The target was a DUF6894 domain-containing protein from Pseudomonadota.

Target sequence: MPRYFFNVRHRPGPAGLAEDREGDELVDVAAAREHALSEAKAVIARDDRPATIRDWMDCSFEITDGDGQLVLTVPFSDTVQEQDED

Starting nanobody, numbered sequentially along its chain: QWQLVESGGGLVQAGGSLRLSCTASGFTNPILYMGWYRQTAGNEREWVAFINTGGGADYADSVEGRFTISRDNAKNTVYLQMNSLKPEDTAVYYCAALTDNPGSTRLILYWGQGTPVTVSS

Predicted structure:
Amino acid sequence: MPRYFFNVRHRPGPAGLAEDREGDELVDVAAAREHALSEAKAVIARDDRPATIRDWMDCSFEITDGDGQLVLTVPFSDTVQEQDED
Amino acid sequence: QWQLVESGGGLVQAGGSLRLSCTASGFTNPILYMGWYRQTAGNEREWVAFINTGGGADYADSVEGRFTISRDNAKNTVYLQMNSLKPEDTAVYYCAALTDNPGSTRLILYWGQGTPVTVSS
Repeated sequence: MPRYFFNVRHRPGPAGLAEDREGDELVDVAAAREHALSEAKAVIARDDRPATIRDWMDCSFEITDGDGQLVLTVPFSDTVQEQDED
Repeated sequence: QWQLVESGGGLVQAGGSLRLSCTASGFTNPILYMGWYRQTAGNEREWVAFINTGGGADYADSVEGRFTISRDNAKNTVYLQMNSLKPEDTAVYYCAALTDNPGSTRLILYWGQGTPVTVSS
């Protein structure tokens, strides 16, 4: 299975990227996207510190493959689905 | 059927105060955050404040120090105390609730109908 690395972008530039050095083996990029959403949801849902709510909503995963190629960027805000009243 | 019911909007002079309230009912999933967005004509909704179940709050820079969000968990109600109001605060204010969605990779954001606030100079 391909290995994907879920790097967290906090802000622009090299210092703003927290690298995932372990990675996870997943079947494809679609599985990597769903893994990233599940992790972002878990962070947002568990965070009970008020100053960090906005910071996580501005973060994204920069997902790289085993060759170091950026294959997908997933904003943490993508975990949020809007529901309007009909 | 879920509902978000807002009240407390109106017309006020610059420098004045208003208190908005919003009550959530009919939700089957846990509400993690409640808060407020606002919208002026021709613009996208802008975030104003959120508060979590533990009472932790965060604010947009434009309102910090002037607005205070609080909640009553037993009633699923949030309040927005708006002090030192400016004409720039004129908008439709929308209550928002962010819920967990167990078994999904998603959280769900719900909107109220909105309550207009006009701050005259």

All structures and binding outcomes here were predicted by computation, and none came from an assay.

With aspartate in place of the binder's Leu107, in CDR3, the predicted complex seemed far more loosely bound than with the starting design, which remained the reference. The leucine had rested against target Lys41 and Ile44 while its backbone paired with target Thr79 and Gln81. The mutant could not be placed reliably, probably because burying a carboxylate there was costly.

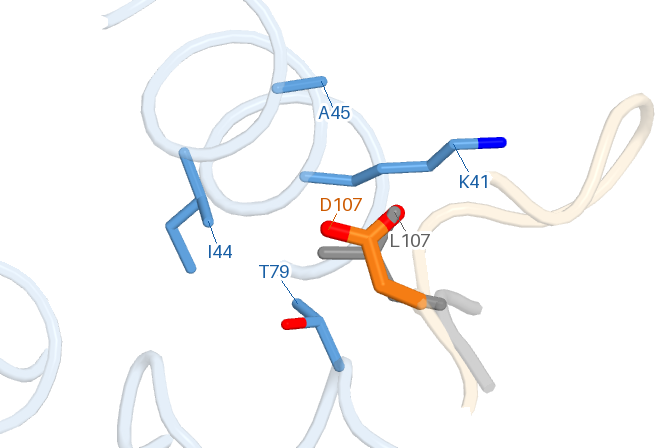
Aspartate in place of binder Leu107 near target Lys41 and Ile44, with the old side chain gray, the new one orange and target residues blue. In every panel, a dashed line is a polar contact in that particular model; some don't hold up in repeat predictions, and the text doesn't count them.

The predicted consequence of glutamate, phenylalanine and isoleucine in place of binder Asp58, Leu98 and Tyr110 was greatly weakened binding. The original residues had touched target Pro50, Val80 and Gln83, respectively. No dependable complex emerged to show which change did the harm.

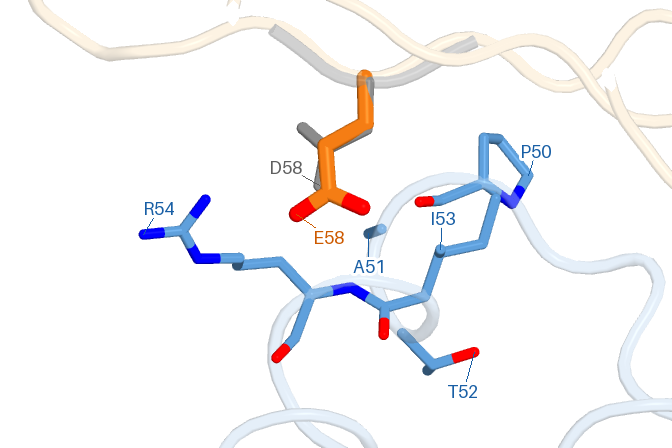
Glutamate in place of binder Asp58, near target Pro50 and Arg54.

Tyrosine in place of binder Arg106, in CDR3, was favorable for predicted binding, and this mutant became the reference. The arginine had leaned on target Thr79 with its charge close to target Arg33. Tyrosine kept the Thr79 contact and added target Gln81, suggesting both relief from repulsion and better packing. Elsewhere, binder Asp61 gained a salt bridge to target Arg54, while binder Thr105 eased away from target Leu37 and Ser38.

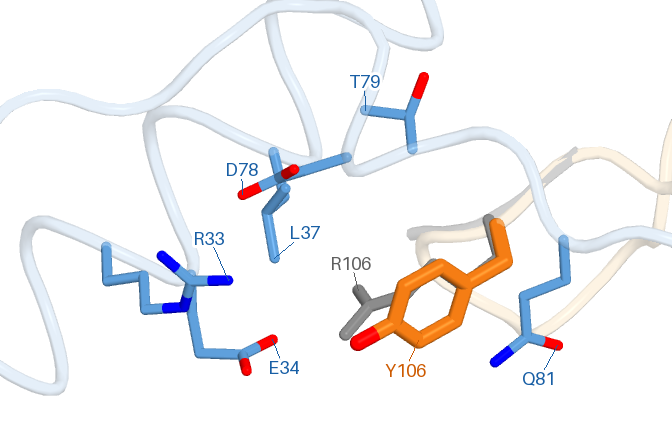
Tyrosine in place of binder Arg106, near target Arg33, Thr79 and Gln81.

Histidine in place of binder Leu107 sharply lowered computed binding and left the binder's position uncertain. A polar, rigid ring was presumably a poor match for the hydrocarbon surface of target Ile44 and the stem of Lys41.

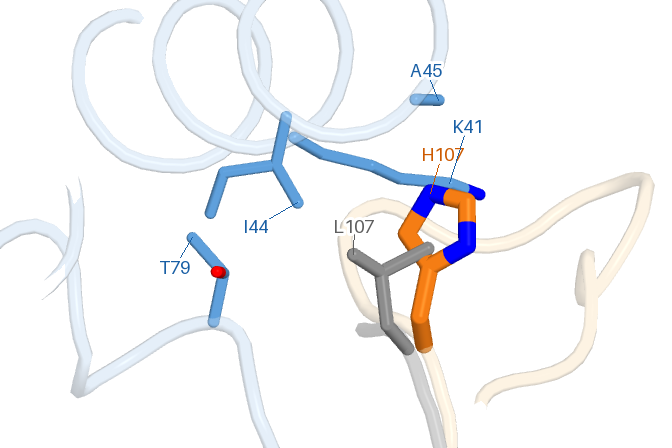
Histidine in place of binder Leu107, near target Lys41 and Ile44.

There was reason to expect that aspartate in place of binder Gly56, in CDR2, made binding neither stronger nor weaker, so the reference stood. Glycine had made no lasting contact, whereas aspartate reached target Pro50 but sat near the negative charge of target Asp48. Two polar links to target Arg54 also disappeared, and gains and losses may have cancelled.

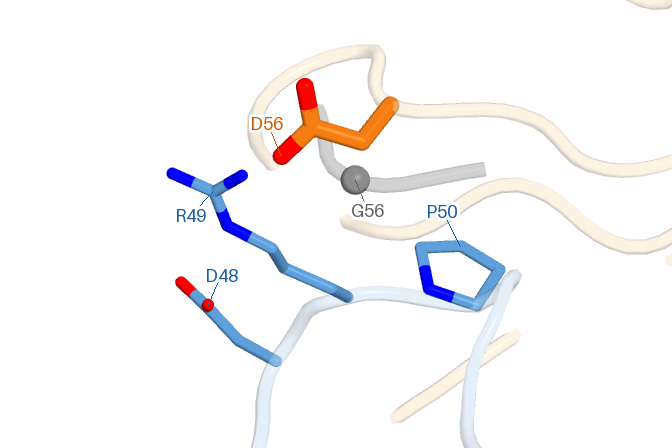
Aspartate in place of binder Gly56, near target Asp48 and Pro50.

With isoleucine, lysine and threonine in place of binder Tyr33, Asp100 and Asn101, the modelled complex seemed much more loosely bound. Tyr33 had touched target Ile53, while Asp100 and the backbone of Asn101 had held target Lys41. The mutant had no trustworthy structure. Turning the Asp100 salt bridge into a pair of positive charges was a plausible cause, though not an isolated one.

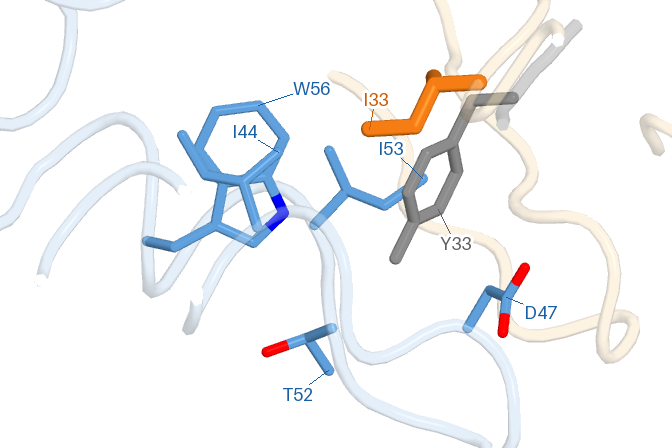
Isoleucine in place of binder Tyr33, near target Ile44 and Ile53.

The computed consequence of phenylalanine in place of binder Tyr106 was preserved binding, and tyrosine stayed. Both rings lay against target Thr79 and Gln81, so the hydroxyl appeared dispensable.

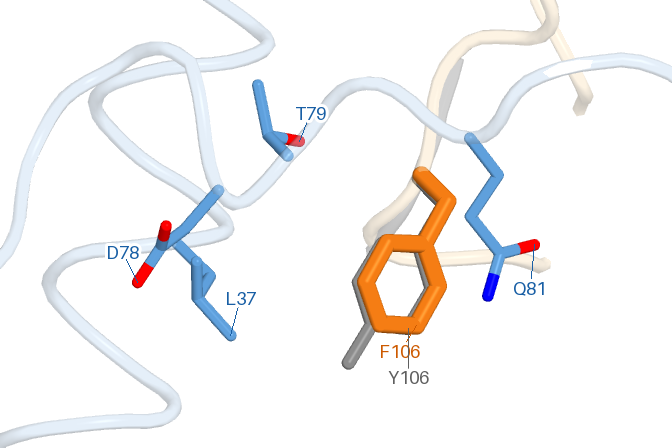
Phenylalanine in place of binder Tyr106, near target Thr79 and Gln81.

Alanine in place of binder Leu32, in CDR1, was unfavorable for predicted binding. Both residues contacted target Ala45, but a lone methyl group probably covered less of that nonpolar spot.

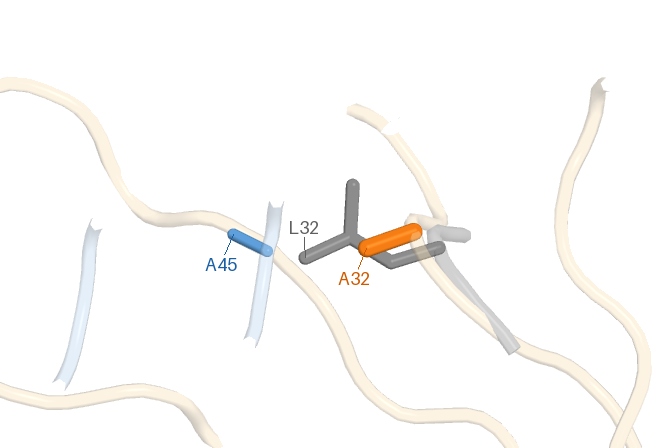
Alanine in place of binder Leu32, beside target Ala45.

Valine, aspartate and serine in place of binder Tyr59, Pro102 and Leu107 lowered predicted binding steeply, leaving no credible arrangement. Tyr59 had bonded to target Arg54 through its backbone, and Pro102 had only grazed target Lys41. Losing the leucine's packing was the likeliest explanation, given the single changes at 107, but the other two could have contributed.

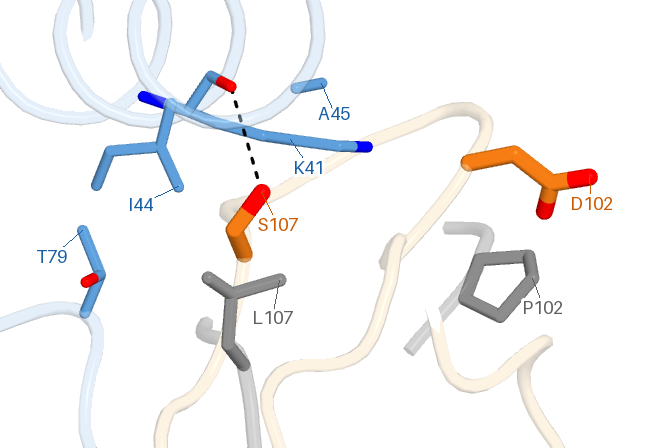
Serine and aspartate in place of binder Leu107 and Pro102, near target Lys41 and Ile44.

Leucine, valine and arginine in place of binder Gly55, Thr99 and Tyr106 were expected to make binding neither stronger nor weaker, and were not kept. Positions 55 and 99 had no consistent target contact before or after. Arginine again approached target Arg33, but a new hydrogen bond to the backbone of target Asp78 and a salt bridge from binder Glu64 to target Arg54 may have helped compensate.

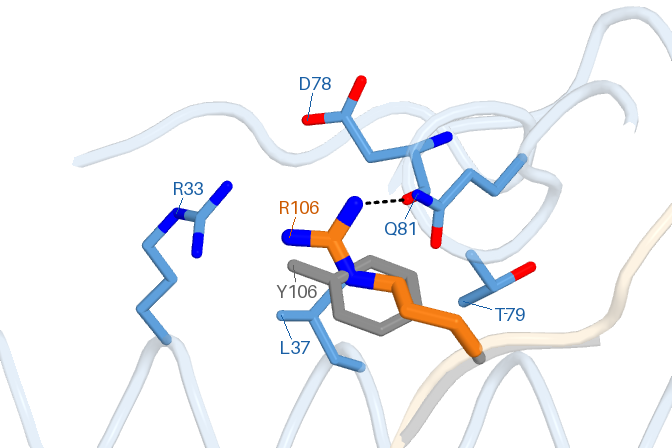
Arginine in place of binder Tyr106, near target Arg33 and Asp78.

With proline in place of binder Thr105, in CDR3, the modelled complex seemed more tightly bound, and this became the reference. Threonine had only brushed the target. Proline settled against target Leu37 and made a backbone hydrogen bond to target Thr79, perhaps because its ring held the loop in a suitable shape. Binder Tyr33 also gained a bond to the backbone of target Ile44, while binder Tyr59 lost its bond to target Arg54.

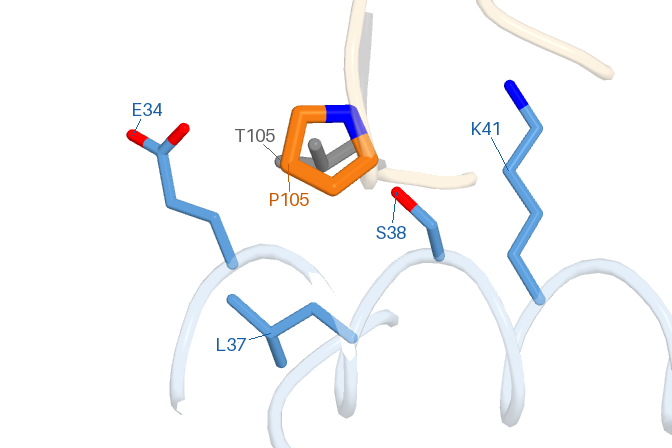
Proline in place of binder Thr105, near target Glu34 and Leu37.

The predicted consequence of isoleucine in place of binder Tyr33, this time alone, was preserved binding, and the reference kept its tyrosine. Isoleucine gave up the hydrogen bond to target Ile44 and only skimmed target Ile53. Those contacts thus seemed minor, which pointed to positions 100 and 101 in the earlier triple mutant containing this change.

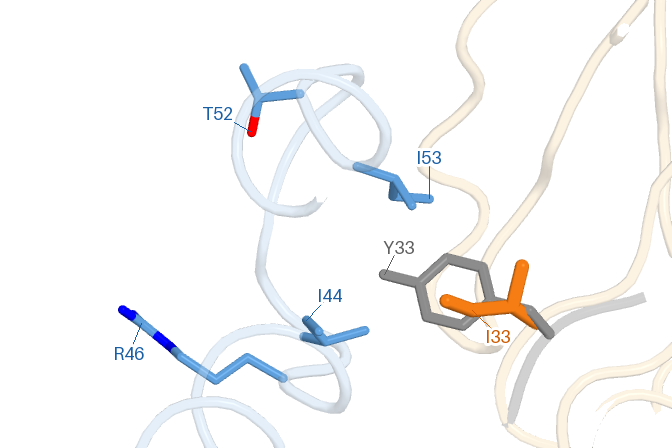
Isoleucine in place of binder Tyr33, near target Ile44 and Ile53.

Isoleucine in place of binder Leu32, with leucines in place of Asp100 and Ile108, was unfavorable for computed binding. Positions 32 and 108 still met target Ala45 and Gln83. Leu100 touched target Lys41 but could not pair with its charge, and binder Tyr33 and Pro105 lost their hydrogen bonds. The missing salt bridge was a likely contributor.

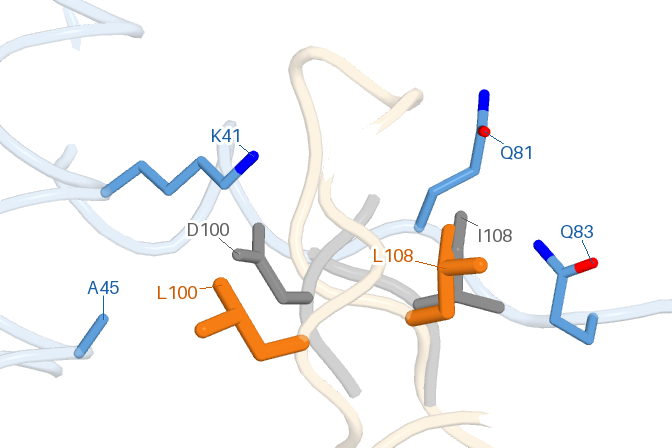
Leucines in place of binder Ile108 and Asp100, near target Gln83 and Lys41.

There was reason to expect that lysine in place of binder Tyr106 made binding much weaker. The ring had spanned target Leu37, Thr79 and Gln81, whereas lysine reached only Thr79, and the backbone bond from binder Pro105 was among several other contacts lost. A flexible, charged chain apparently could not replace the broad aromatic face.

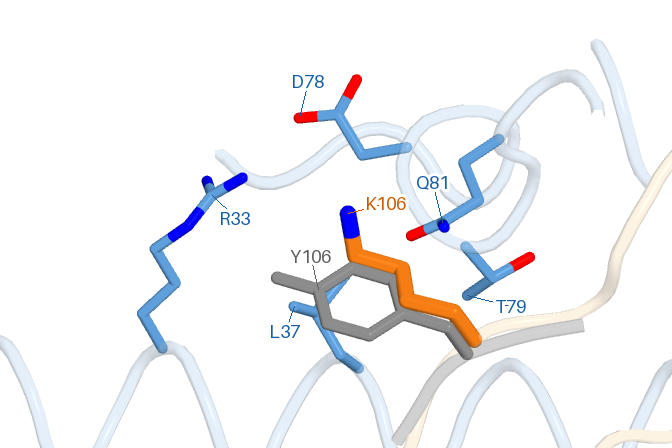
Lysine in place of binder Tyr106, near target Leu37, Thr79 and Gln81.

With arginine alone in place of binder Tyr106, the predicted complex seemed more loosely bound. Arginine lost target Leu37 and brought a positive charge near target Arg33, and the bond from binder Pro105 again broke. It retained target Gln81 as well as Thr79, which may explain why it cost less than lysine.

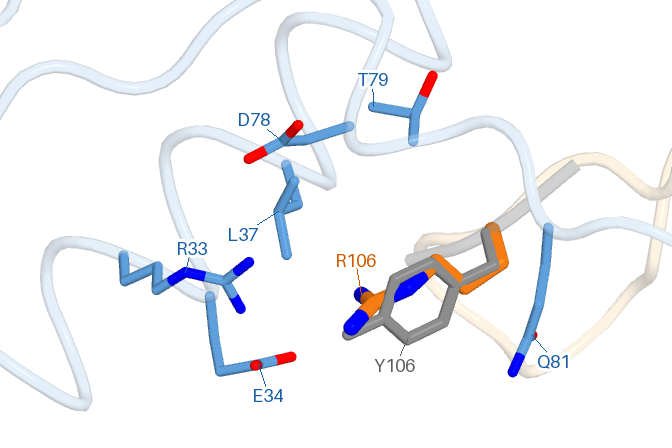
Arginine in place of binder Tyr106, near target Arg33, Leu37 and Gln81.

The computed consequence of glycine, asparagine and tyrosine in place of binder Asp58, Leu98 and Pro102 was severely weakened binding. The originals had met target Ala51, Val80 and, faintly, Lys41. Without a reliable model the cause stayed open, although both mutants that altered Leu98 had fared very poorly.

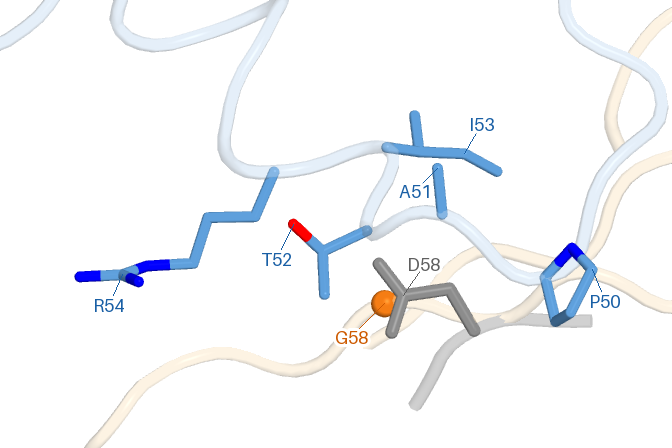
Glycine in place of binder Asp58, near target Ala51 and Arg54.

Arginine, isoleucine and threonine in place of binder Gly54, Gly56 and Ser104 were favorable for predicted binding, and all entered the reference. The CDR2 glycines had offered almost no contact. The new arginine formed a salt bridge with target Asp47, bonded to its backbone and touched target Asp48, while isoleucine lay along target Arg49 and Pro50. Threonine kept serine's backbone bond to target Lys41, and binder Trp47 and Phe50 gained contacts with target Met57 and Trp56. Engaging the acidic loop probably helped, though no change was tested separately.

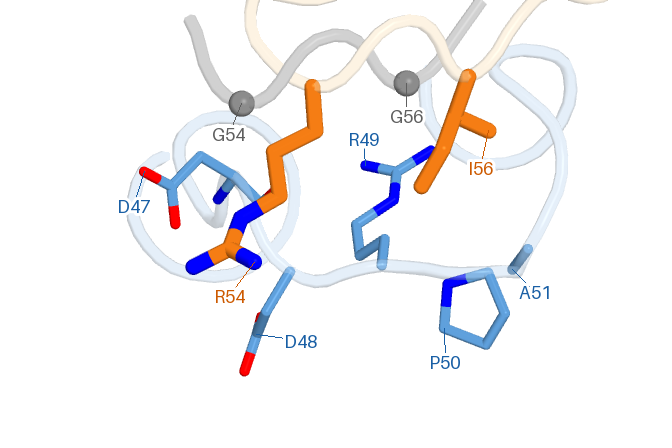
Isoleucine and arginine in place of binder Gly56 and Gly54, near target Asp47, Asp48, Arg49 and Pro50.

In this reference, arginine in place of binder Tyr106 lowered predicted binding. It bonded to the backbone of target Asp78, but that apparently did not repay the loss of target Leu37 and the approach to target Arg33. Binder Asp58 also lost a salt bridge with target Arg54.

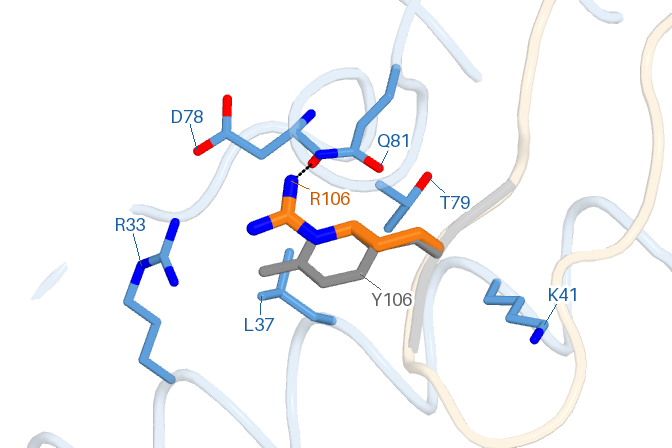
Arginine in place of binder Tyr106, near target Arg33, Leu37 and Asp78.

There was reason to expect that tyrosine in place of binder Asn52, in CDR2, made binding weaker. Asparagine had scarcely reached target Asp47, whereas tyrosine pressed against it and bonded to the backbone of target Ala51. However, binder Phe50, Arg54 and Asp58 lost contact with target Trp56, Asp48 and Ile53, respectively, suggesting that the bulky ring displaced its neighbors.

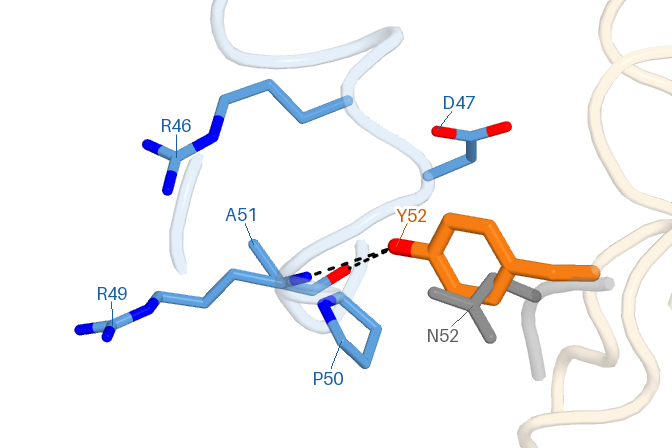
Tyrosine in place of binder Asn52, near target Asp47 and Ala51.

The best design overall carried Arg54, Ile56, Thr104, Pro105 and Tyr106. Its predicted binding was far better than that of the starting nanobody, with moderate confidence in the modelled interface.

Final sequence: QWQLVESGGGLVQAGGSLRLSCTASGFTNPILYMGWYRQTAGNEREWVAFINTRGIADYADSVEGRFTISRDNAKNTVYLQMNSLKPEDTAVYYCAALTDNPGTPYLILYWGQGTPVTVSS

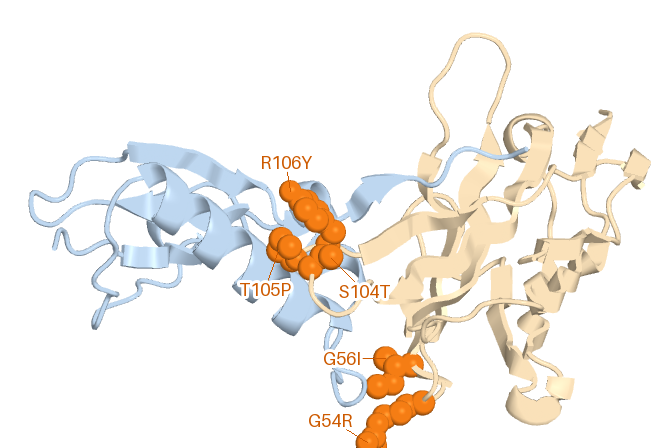
The whole final complex, with the target pale blue, the binder pale orange and side chains that differ from the start as orange spheres.

The predictions favored a binder whose CDR3 paired the backbone of residues 107 and 109 with target Thr79, Gln81 and Gln83. Along that loop they preferred proline at 105 against target Leu37, tyrosine or phenylalanine at 106, and leucine at 107 against target Lys41 and Ile44. In CDR1, leucine at 32 outperformed alanine, while position 33 tolerated isoleucine. Evidence from combined changes alone supported keeping binder Asp100 opposite target Lys41 and binder Leu98 on target Val80, and meeting the target's Asp47 to Pro50 loop with arginine at 54 and a nonpolar side chain at 56. The predictions argued against polar or charged residues at binder position 107, a positive charge at 106, and a bulky ring at 52.